Designing a minibinder against a putative U5 snRNP helicase

A helical surface that mixes greasy side chains with charged and polar ones poses a chemical problem: a binder has to cover the hydrocarbon without stranding polar groups away from water. That was the task on the putative U5 small nuclear ribonucleoprotein helicase from Spirurina, whose sequence here may represent a single domain. All structures and binding outcomes below were computed, and none were measured.

Target sequence: MAHVCLEKVLWCLQATELGRIASHFYCTYETMQTYNQLLKATATEIDLFRIFSMSAEFKHIMVREEEKLELQKLAEHVPVPIKESLEESSAKVNVLLQAYISQLKLEGFALQSDMVFISQSAGRLFRALFEIVLWRGWAHLAQVCDFL

Starting binder, 94 residues: GGRRERRREKREEIKRMIKLIKIILSLLMIIMRNLQRNLDRLMRRRNRNGGDDDDDDDRRFRRDIIRFDDDFEDWMKEMRDRMKRMERELDRMS

The predicted pose of the binder on its target:
């Protein structure tokens, strides 16, 4: 029988679990990899919004020149600070999600359309994030449960 | 001691993960509530534009909302149960 260490078993289970989560919530594996790489136990709300905004599902969303002023204004009113440059596409996704949550009024029609698309994906993407963090919590507990 | 210090550090990391989970649950509740509100608004606009309060479309919309709520609520219940079990195991480590 080949030698199996705990770390190798946990690595295999993590890859399988990410695949299960992606299939269950209809998320791309690229998004799951991004979440897995960026999500830390020390993550804050700022980090959660930033990580969500980097989902592969939103790669088609770009900052339009005529949207820049409105995005700046919206960013001043969102509940969680935007750390990225507002020139970045991910900052736009972040602002629009937060505007959706806070029910802020948008003037631009194209901006509203982007917000609708983001909001339609937000539930399943955050449920996927939740399951990643939960799995990690149990994996940490399993590593130390009998040892500390 | 090194062993007791490492256990305390890992216990604190698990506590941080539980806090993060609770933050994500709070965001999910807001997102799902707003999604349901927006679906309700779309169905009201459709009824005005469609020219009827026809029970078929309204019943289908309400049925889809009920099915959506059931899936989310069942998922939430399972996630809360798994989180509660994690909290109990963390307390046992004290």
């Amino acid at each position: 029988m080949a030698h199996v260490c705990l770390e190798k078993v946990l690595w295999c289970l993590q890859a399988t679990e990410l695949g299960r989560i992606a299939s269950h919530f209809y998320c791309t594996y690229e998004t799951m990899q991004t979440y897995n790489q960026l999500l830390k136990a020390t993550a804050t709300e700022i980090d959660l919004f930033r990580i969500f905004s980097m989902s592969a599902e939103f790669k088609h969303i770009m900052v339009r020149e005529e949207e820049k002023l409105e995005l700046q204004k919206l960013a001043e009113h969102v509940p969680v600070p935007i750390k990225e440059s507002l020139e970045e596409s991910s900052a736009k996704v972040n602002v629009l999600l937060q505007a959706y949550i806070s029910q802020l009024k948008l003037e631009g029609f194209a901006l509203q359309s982007d917000m609708v698309f983001i909001s339609q994906s937000a539930g399943r993407l955050f449920r996927a994030l939740f399951e990643i963090v939960l799995w990690r919590g149990w994996a940490h507990l399993a590593q130390v449960c009998d040892f500390l | 001691g090194g062993r007791r210090e490492r256990r305390r550090e890992k216990r604190e990391e698990i506590k941080r993960m539980i806090k993060l989970i609770k933050i994500i649950l709070s965001l999910l509740m807001i997102i799902m509530r707003n999604l349901q509100r927006n679906l309700d608004r779309l169905m009201r606009r459709r009824n005005r534009n469609g020219g009827d309060d026809d029970d078929d479309d309204d019943r289908r919309f309400r049925r889809d909302i009920i099915r959506f709520d059931d899936d989310f609520e069942d998922w939430m219940k399972e996630m809360r149960d798994r989180m509660k079990r994690m909290e109990r195991e963390l307390d046992r480590m004290s």

A script chose the substitutions, applying each set to the incumbent, meaning the best design up to that point.

N34Q, in the binder's first helix, scored about level with the starting design, which remained the incumbent. Asn34 had hydrogen bonded to the target's Gln103 and to the backbone of its Tyr100 and Ile101. Glutamine, one methylene longer, simply rested against Tyr100 and Gln103. The contacts did not explain why losing those bonds cost so little.

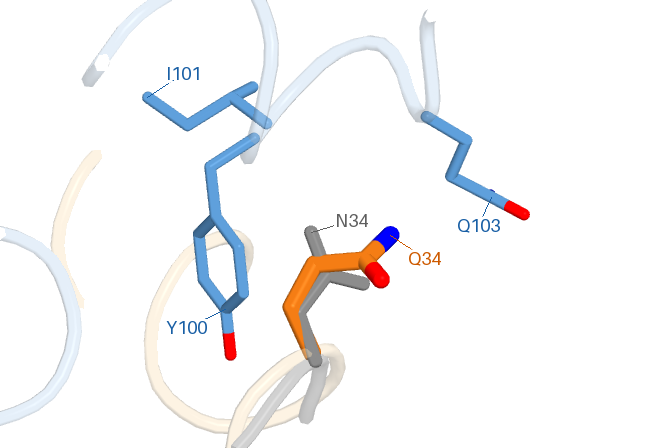
N34Q beside target Tyr100, Ile101 and Gln103, with the old side chain gray, the new one orange and target residues blue. Here and below, any dashes link polar atoms that lie close in one sampled model; only those that persist from model to model count as bonds in the text.

M17E, also in the first helix, gave a predicted gain and became the incumbent. Met17 had lain against the target's Ala41, Val133, Arg136 and His140. Glutamate kept touching Val133 and Arg136 and added hydrogen bonds to His140 and the Gly137 backbone. This spot probably favored a side chain with carbons for packing and a polar tip for bonding.

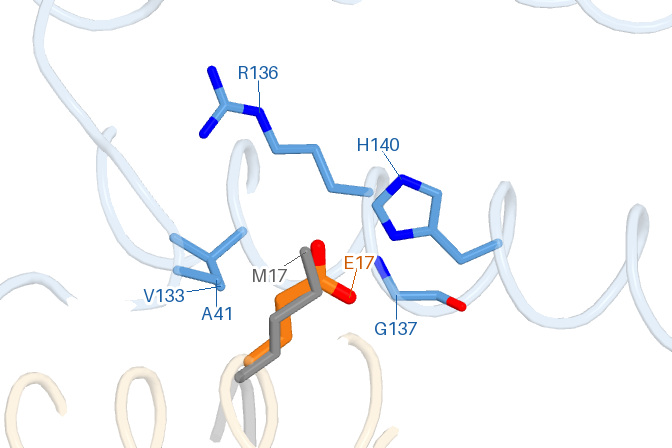
M17E with target Ala41, Val133, Arg136, Gly137 and His140.

F72D, M79Y and R82I, together in the third helix, scored far below the incumbent and were dropped. Phe72 had leaned on the target's Arg127, whereas aspartate found no lasting partner, and binder Asp71 lost its salt bridge to that arginine. Tyr79 kept methionine's contacts with target Phe130 and Glu131 and added a hydrogen bond to the latter. Ile82 touched target Trp138 as well as Leu134. Disruption around Arg127 was a plausible cause, though no substitution was tested alone.

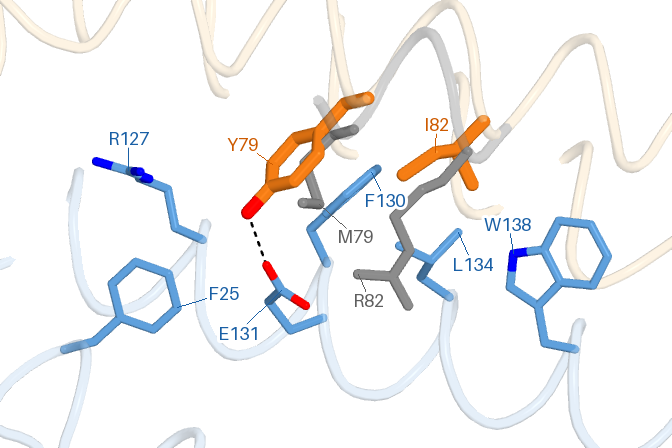
M79Y and R82I with target Phe25, Arg127, Phe130, Glu131, Leu134 and Trp138.

I21M brought a predicted gain and was carried forward. Both residues sat on the first helix against the target's hydrophobic Phe130, Val133 and Leu134, so new partners were not the explanation. Methionine lacks isoleucine's branch next to the backbone and may have settled into the patch more easily. Elsewhere, binder Arg82 no longer sat close to the like charge of target Arg20.

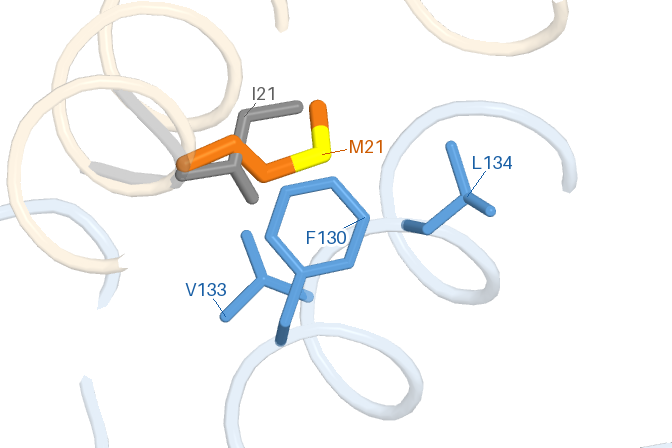
I21M with target Phe130, Val133 and Leu134.

Combining R3P, R6Q and E89M made no clear predicted difference, and the incumbent stayed. Near the binder's N-terminus, position 3 had no steady target contact either way, while Gln6 settled against target Phe147, which arginine had only grazed. In the third helix, Met89 met the same target Trp138 and Leu141 as glutamate had, with no evident reward for being greasier.

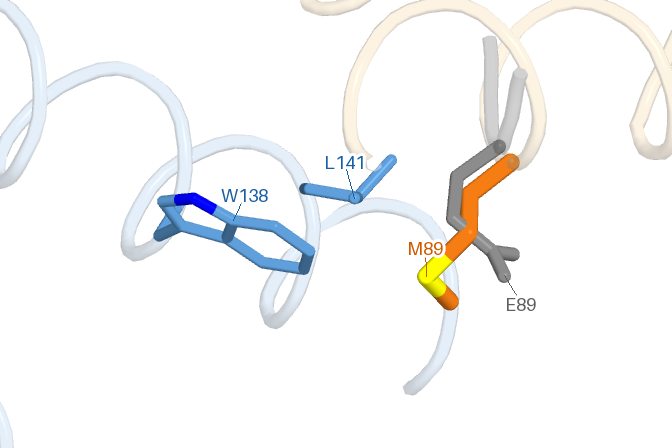
E89M with target Trp138 and Leu141.

L27I scored alongside the incumbent and was not kept. Leu27, in the first helix, had touched target Phe49, and isoleucine reached Phe126 too. Either hydrophobic isomer apparently served these aromatic neighbors.

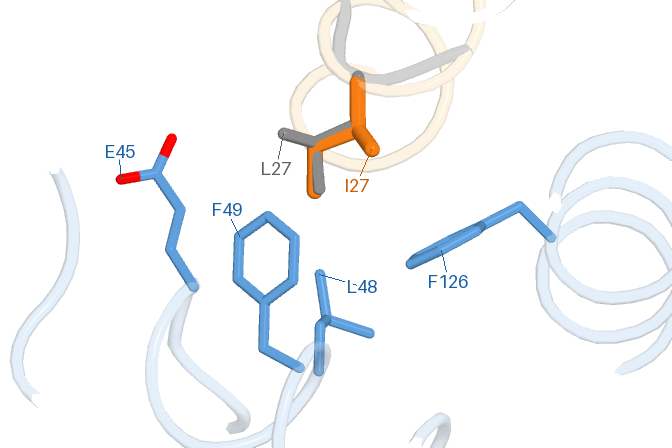
L27I with target Glu45, Leu48, Phe49 and Phe126.

R6Q, R11L and L35N, all in the first helix, scored above the incumbent and replaced it. Gln6 again lay against target Phe147, and Leu11 made a hydrophobic contact with target Val144, which arginine had scarcely reached. Asn35 retained leucine's backbone hydrogen bond to target Tyr100 and added one through its side chain. The binder also gained hydrogen bonds from Asn38 to Tyr100 and from Asp57 to target Ser113. Both the packing and the polar pairing could have helped, but their shares could not be separated.

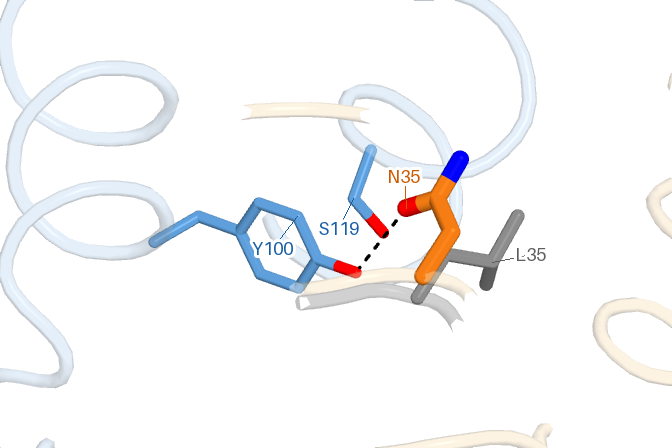
L35N with target Tyr100 and Ser119.

With M86Q, predicted binding was essentially unchanged, so methionine stayed. In the third helix, Met86 had contacted target Leu134, Gly137, Trp138 and Leu141. Glutamine exchanged the Leu134 packing for a hydrogen bond to that residue's backbone and kept the rest, perhaps an even trade.

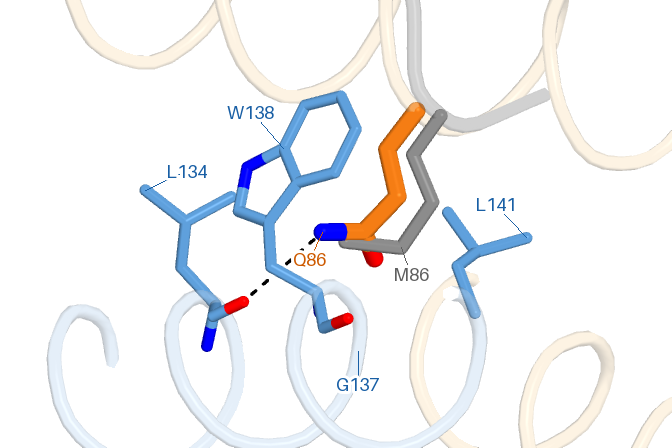
M86Q with target Leu134, Gly137, Trp138 and Leu141.

R85L produced neither a predicted gain nor a loss and was set aside. Leucine rested on target Trp138 just as arginine had from the third helix, suggesting that this contact did not need a positive charge.

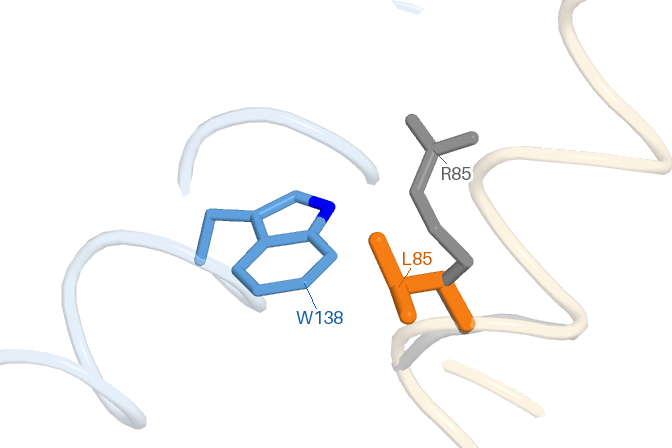
R85L with target Trp138.

R85I likewise tied with the incumbent and was not adopted. Isoleucine also met target Trp138, although binder Glu89 lost touch with that ring. Position 85 seemed fairly indifferent among the side chains tried.

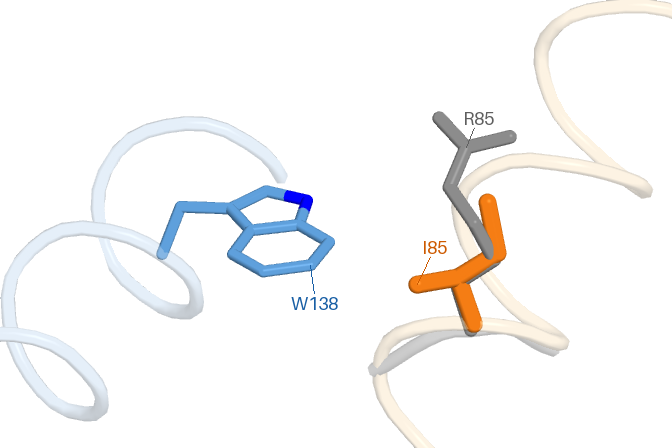
R85I with target Trp138.

N34Q, now made beside Asn35, again scored about even, and asparagine stayed. This time glutamine kept a hydrogen bond to the target's Tyr100 backbone and leaned on Tyr100 and Ile101. Asparagine's bonds to target Gln103 and the Ile101 backbone disappeared, as did the one from binder Asn38 to Tyr100. The exact bonding pattern appeared negotiable.

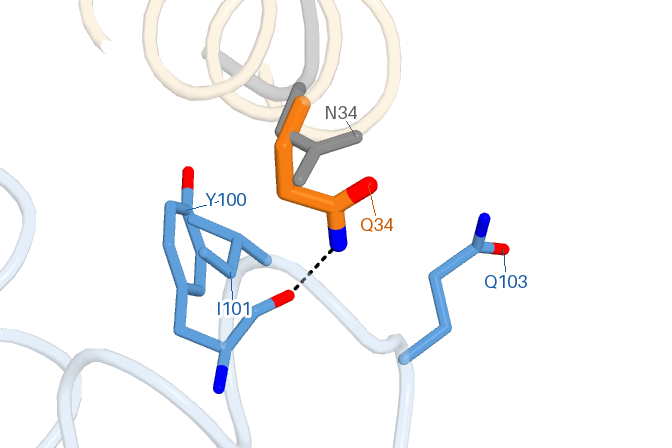
N34Q with target Tyr100, Ile101 and Gln103.

The mutant carrying K10V, M29R and M93L showed no real predicted change and was discarded. In the first helix, Val10 kept lysine's contacts with target His140 and Val144 but lost Gln143, hydrogen bond included. Position 29 made no stable target contact before or after. Near the C-terminus, Leu93 retained Val144 but gave up methionine's reach to target Leu141 and Cys145. Some contacts at this end of the site thus looked dispensable.

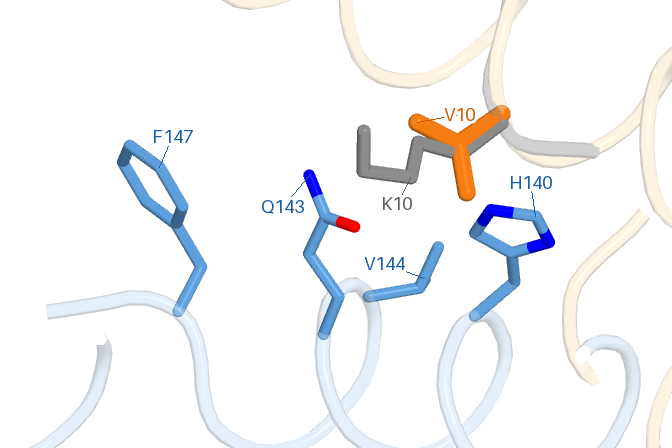
K10V with target His140, Gln143, Val144 and Phe147.

L28Y scored on a par with the incumbent and was not retained. Like leucine, this first-helix tyrosine lay against target Gly123, Phe126 and Arg127, and it added a hydrogen bond to Arg127. However, binder Phe72 lost contact with Arg127 and binder Ile24 with Phe126, so the larger ring may have displaced as much as it contributed.

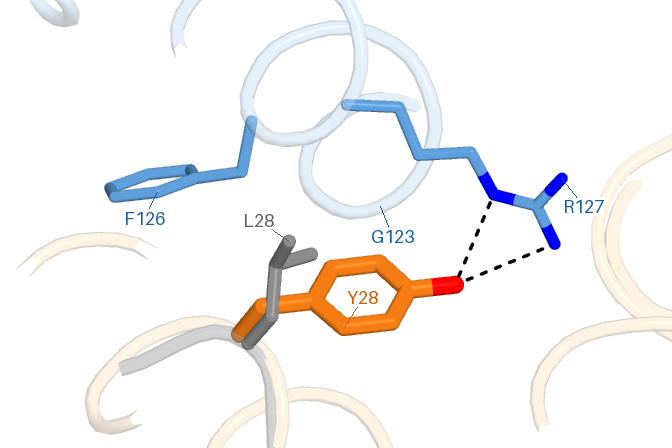
L28Y with target Gly123, Phe126 and Arg127.

L28Y combined with R82L and E89I led to a predicted loss, leaving the incumbent in place. Tyr28 made the same contacts as it had alone. Leu82 kept target Leu134 and also touched target Lys8, while Ile89 kept glutamate's partners, target Trp138 and Leu141. Since L28Y alone had been neutral, suspicion fell on the third-helix pair or the combination. Their contacts offered no clear reason.

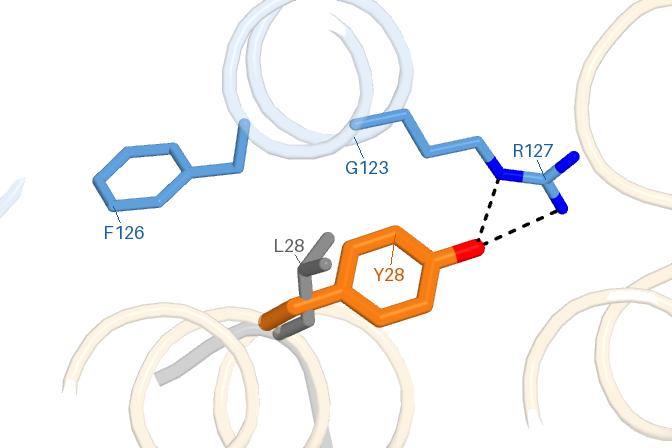
L28Y with target Gly123, Phe126 and Arg127.

R16Q left the prediction about where it was and was not carried forward. Arginine and glutamine both touched target Ala41 from the first helix, and an alanine methyl group has no obvious use for a neighboring charge.

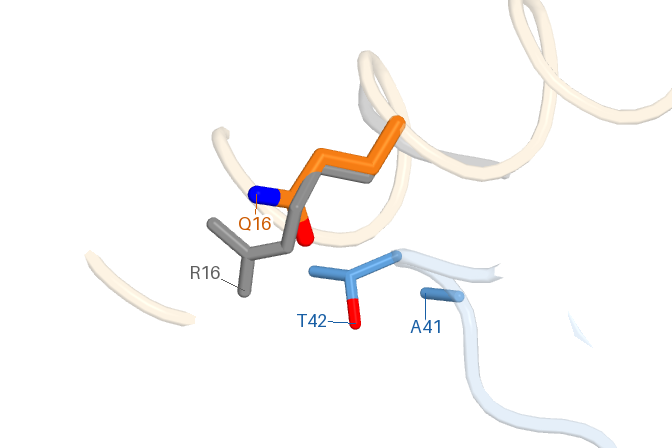
R16Q with target Ala41 and Thr42.

E17Q, M21L and R82A together roughly matched the incumbent's score, so it stood. Gln17 preserved glutamate's hydrogen bond to target His140, bonded to the Gly137 backbone and picked up Ala41. That suggested hydrogen bonding mattered more than negative charge at position 17. Leu21 covered methionine's patch of target Phe130, Val133 and Leu134, consistent with a preference for no branch beside the backbone. Even the small Ala82 still touched Leu134.

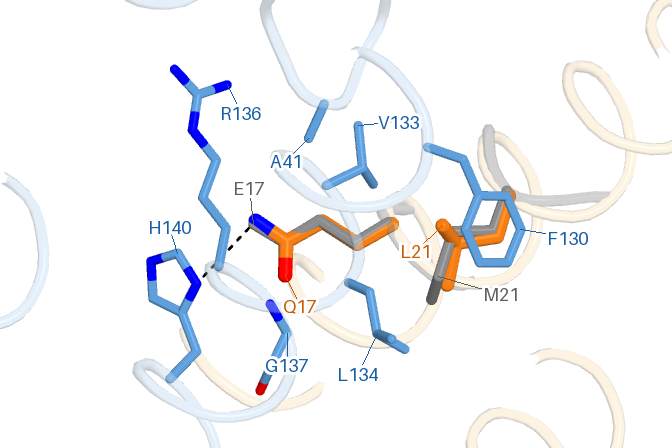
E17Q and M21L with target Ala41, Phe130, Val133, Leu134, Arg136, Gly137 and His140.

Q6S, K10L and L20F, all in the first helix, scored below the incumbent and were rejected. Ser6 still touched target Phe147, and Leu10 gained that contact while losing lysine's hydrogen bond to target Gln143. Leu20 had nestled among target Leu39, Ala41, Ala43, Leu48 and Val133; phenylalanine kept all but Ala41. Farther away, binder Ile31 lost target Ile101 and binder Asp57 lost target Ser113. The K10V mutant had survived without the Gln143 bond, so a bulky ring shifting the helix was a reasonable but untested explanation.

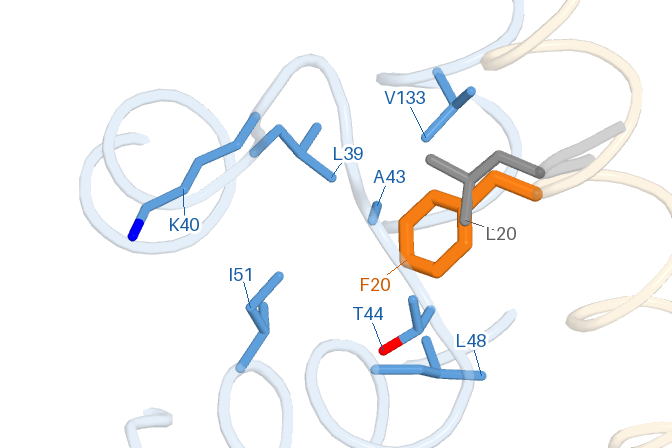
L20F with target Leu39, Ala43, Leu48 and Val133.

K10V, L25R and M83I yielded no appreciable predicted gain or loss and were not kept. Val10 again gave up target Gln143. Arg25 in the first helix only brushed target Phe130, which leucine had packed against, while Ile83 in the third helix made firmer contact with that ring than methionine had. One change may have compensated for the other.

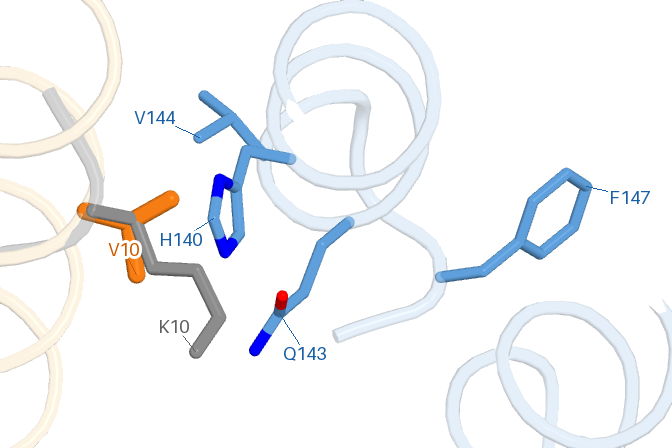
K10V with target His140, Gln143, Val144 and Phe147.

The best design overall carried R6Q, R11L, M17E, I21M and L35N. It scored far above the start, and its interface was predicted with confidence.

Final binder sequence: GGRREQRREKLEEIKREIKLMKIILSLLMIIMRNNQRNLDRLMRRRNRNGGDDDDDDDRRFRRDIIRFDDDFEDWMKEMRDRMKRMERELDRMS

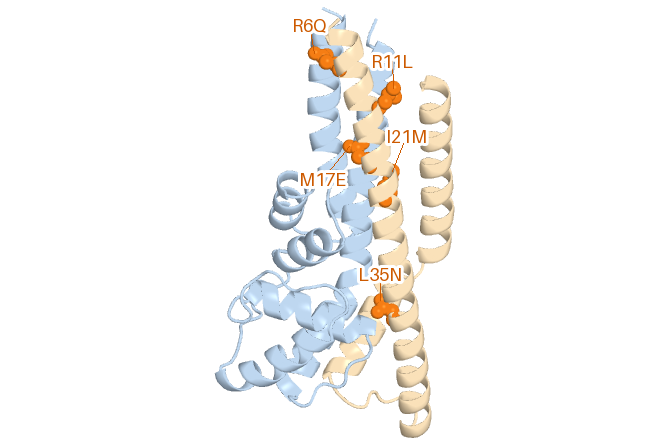
The whole final complex, with the target pale blue, the binder pale orange and side chains that differ from the start as orange spheres.

What the predictions favored was a hydrophobic stripe along the binder's first helix, with polar partners at particular points. Leu20, Met21, Ile24, Leu27, Leu28 and Ile31 covered the target surface around Leu48, Phe49, Phe126, Phe130 and Val133. The clearest preferences were methionine over isoleucine at 21 and a hydrogen-bonding glutamate over methionine at 17, facing target His140. Leucine and glutamine, respectively, looked acceptable there in combination. Leu11 against target Val144 and Asn35 against target Tyr100 were favored as a package with Gln6, while position 34 accepted either amide.

In the modelled complex, the second helix supplied hydrogen bonds from Asp57 and Asp64 to target Ser113 and Gln120. Binder Asp69, Asp71, Phe72 and Trp75 surrounded target Arg127 with acidic and aromatic groups, and Met79 and Met86 covered target Phe130 through Leu141. The predictions argued for caution with aspartate at 72, phenylalanine at 20 and branched hydrophobes at 82, although each was seen only alongside other substitutions. They gave no reward for simply making positions 85 and 89 greasier around target Trp138.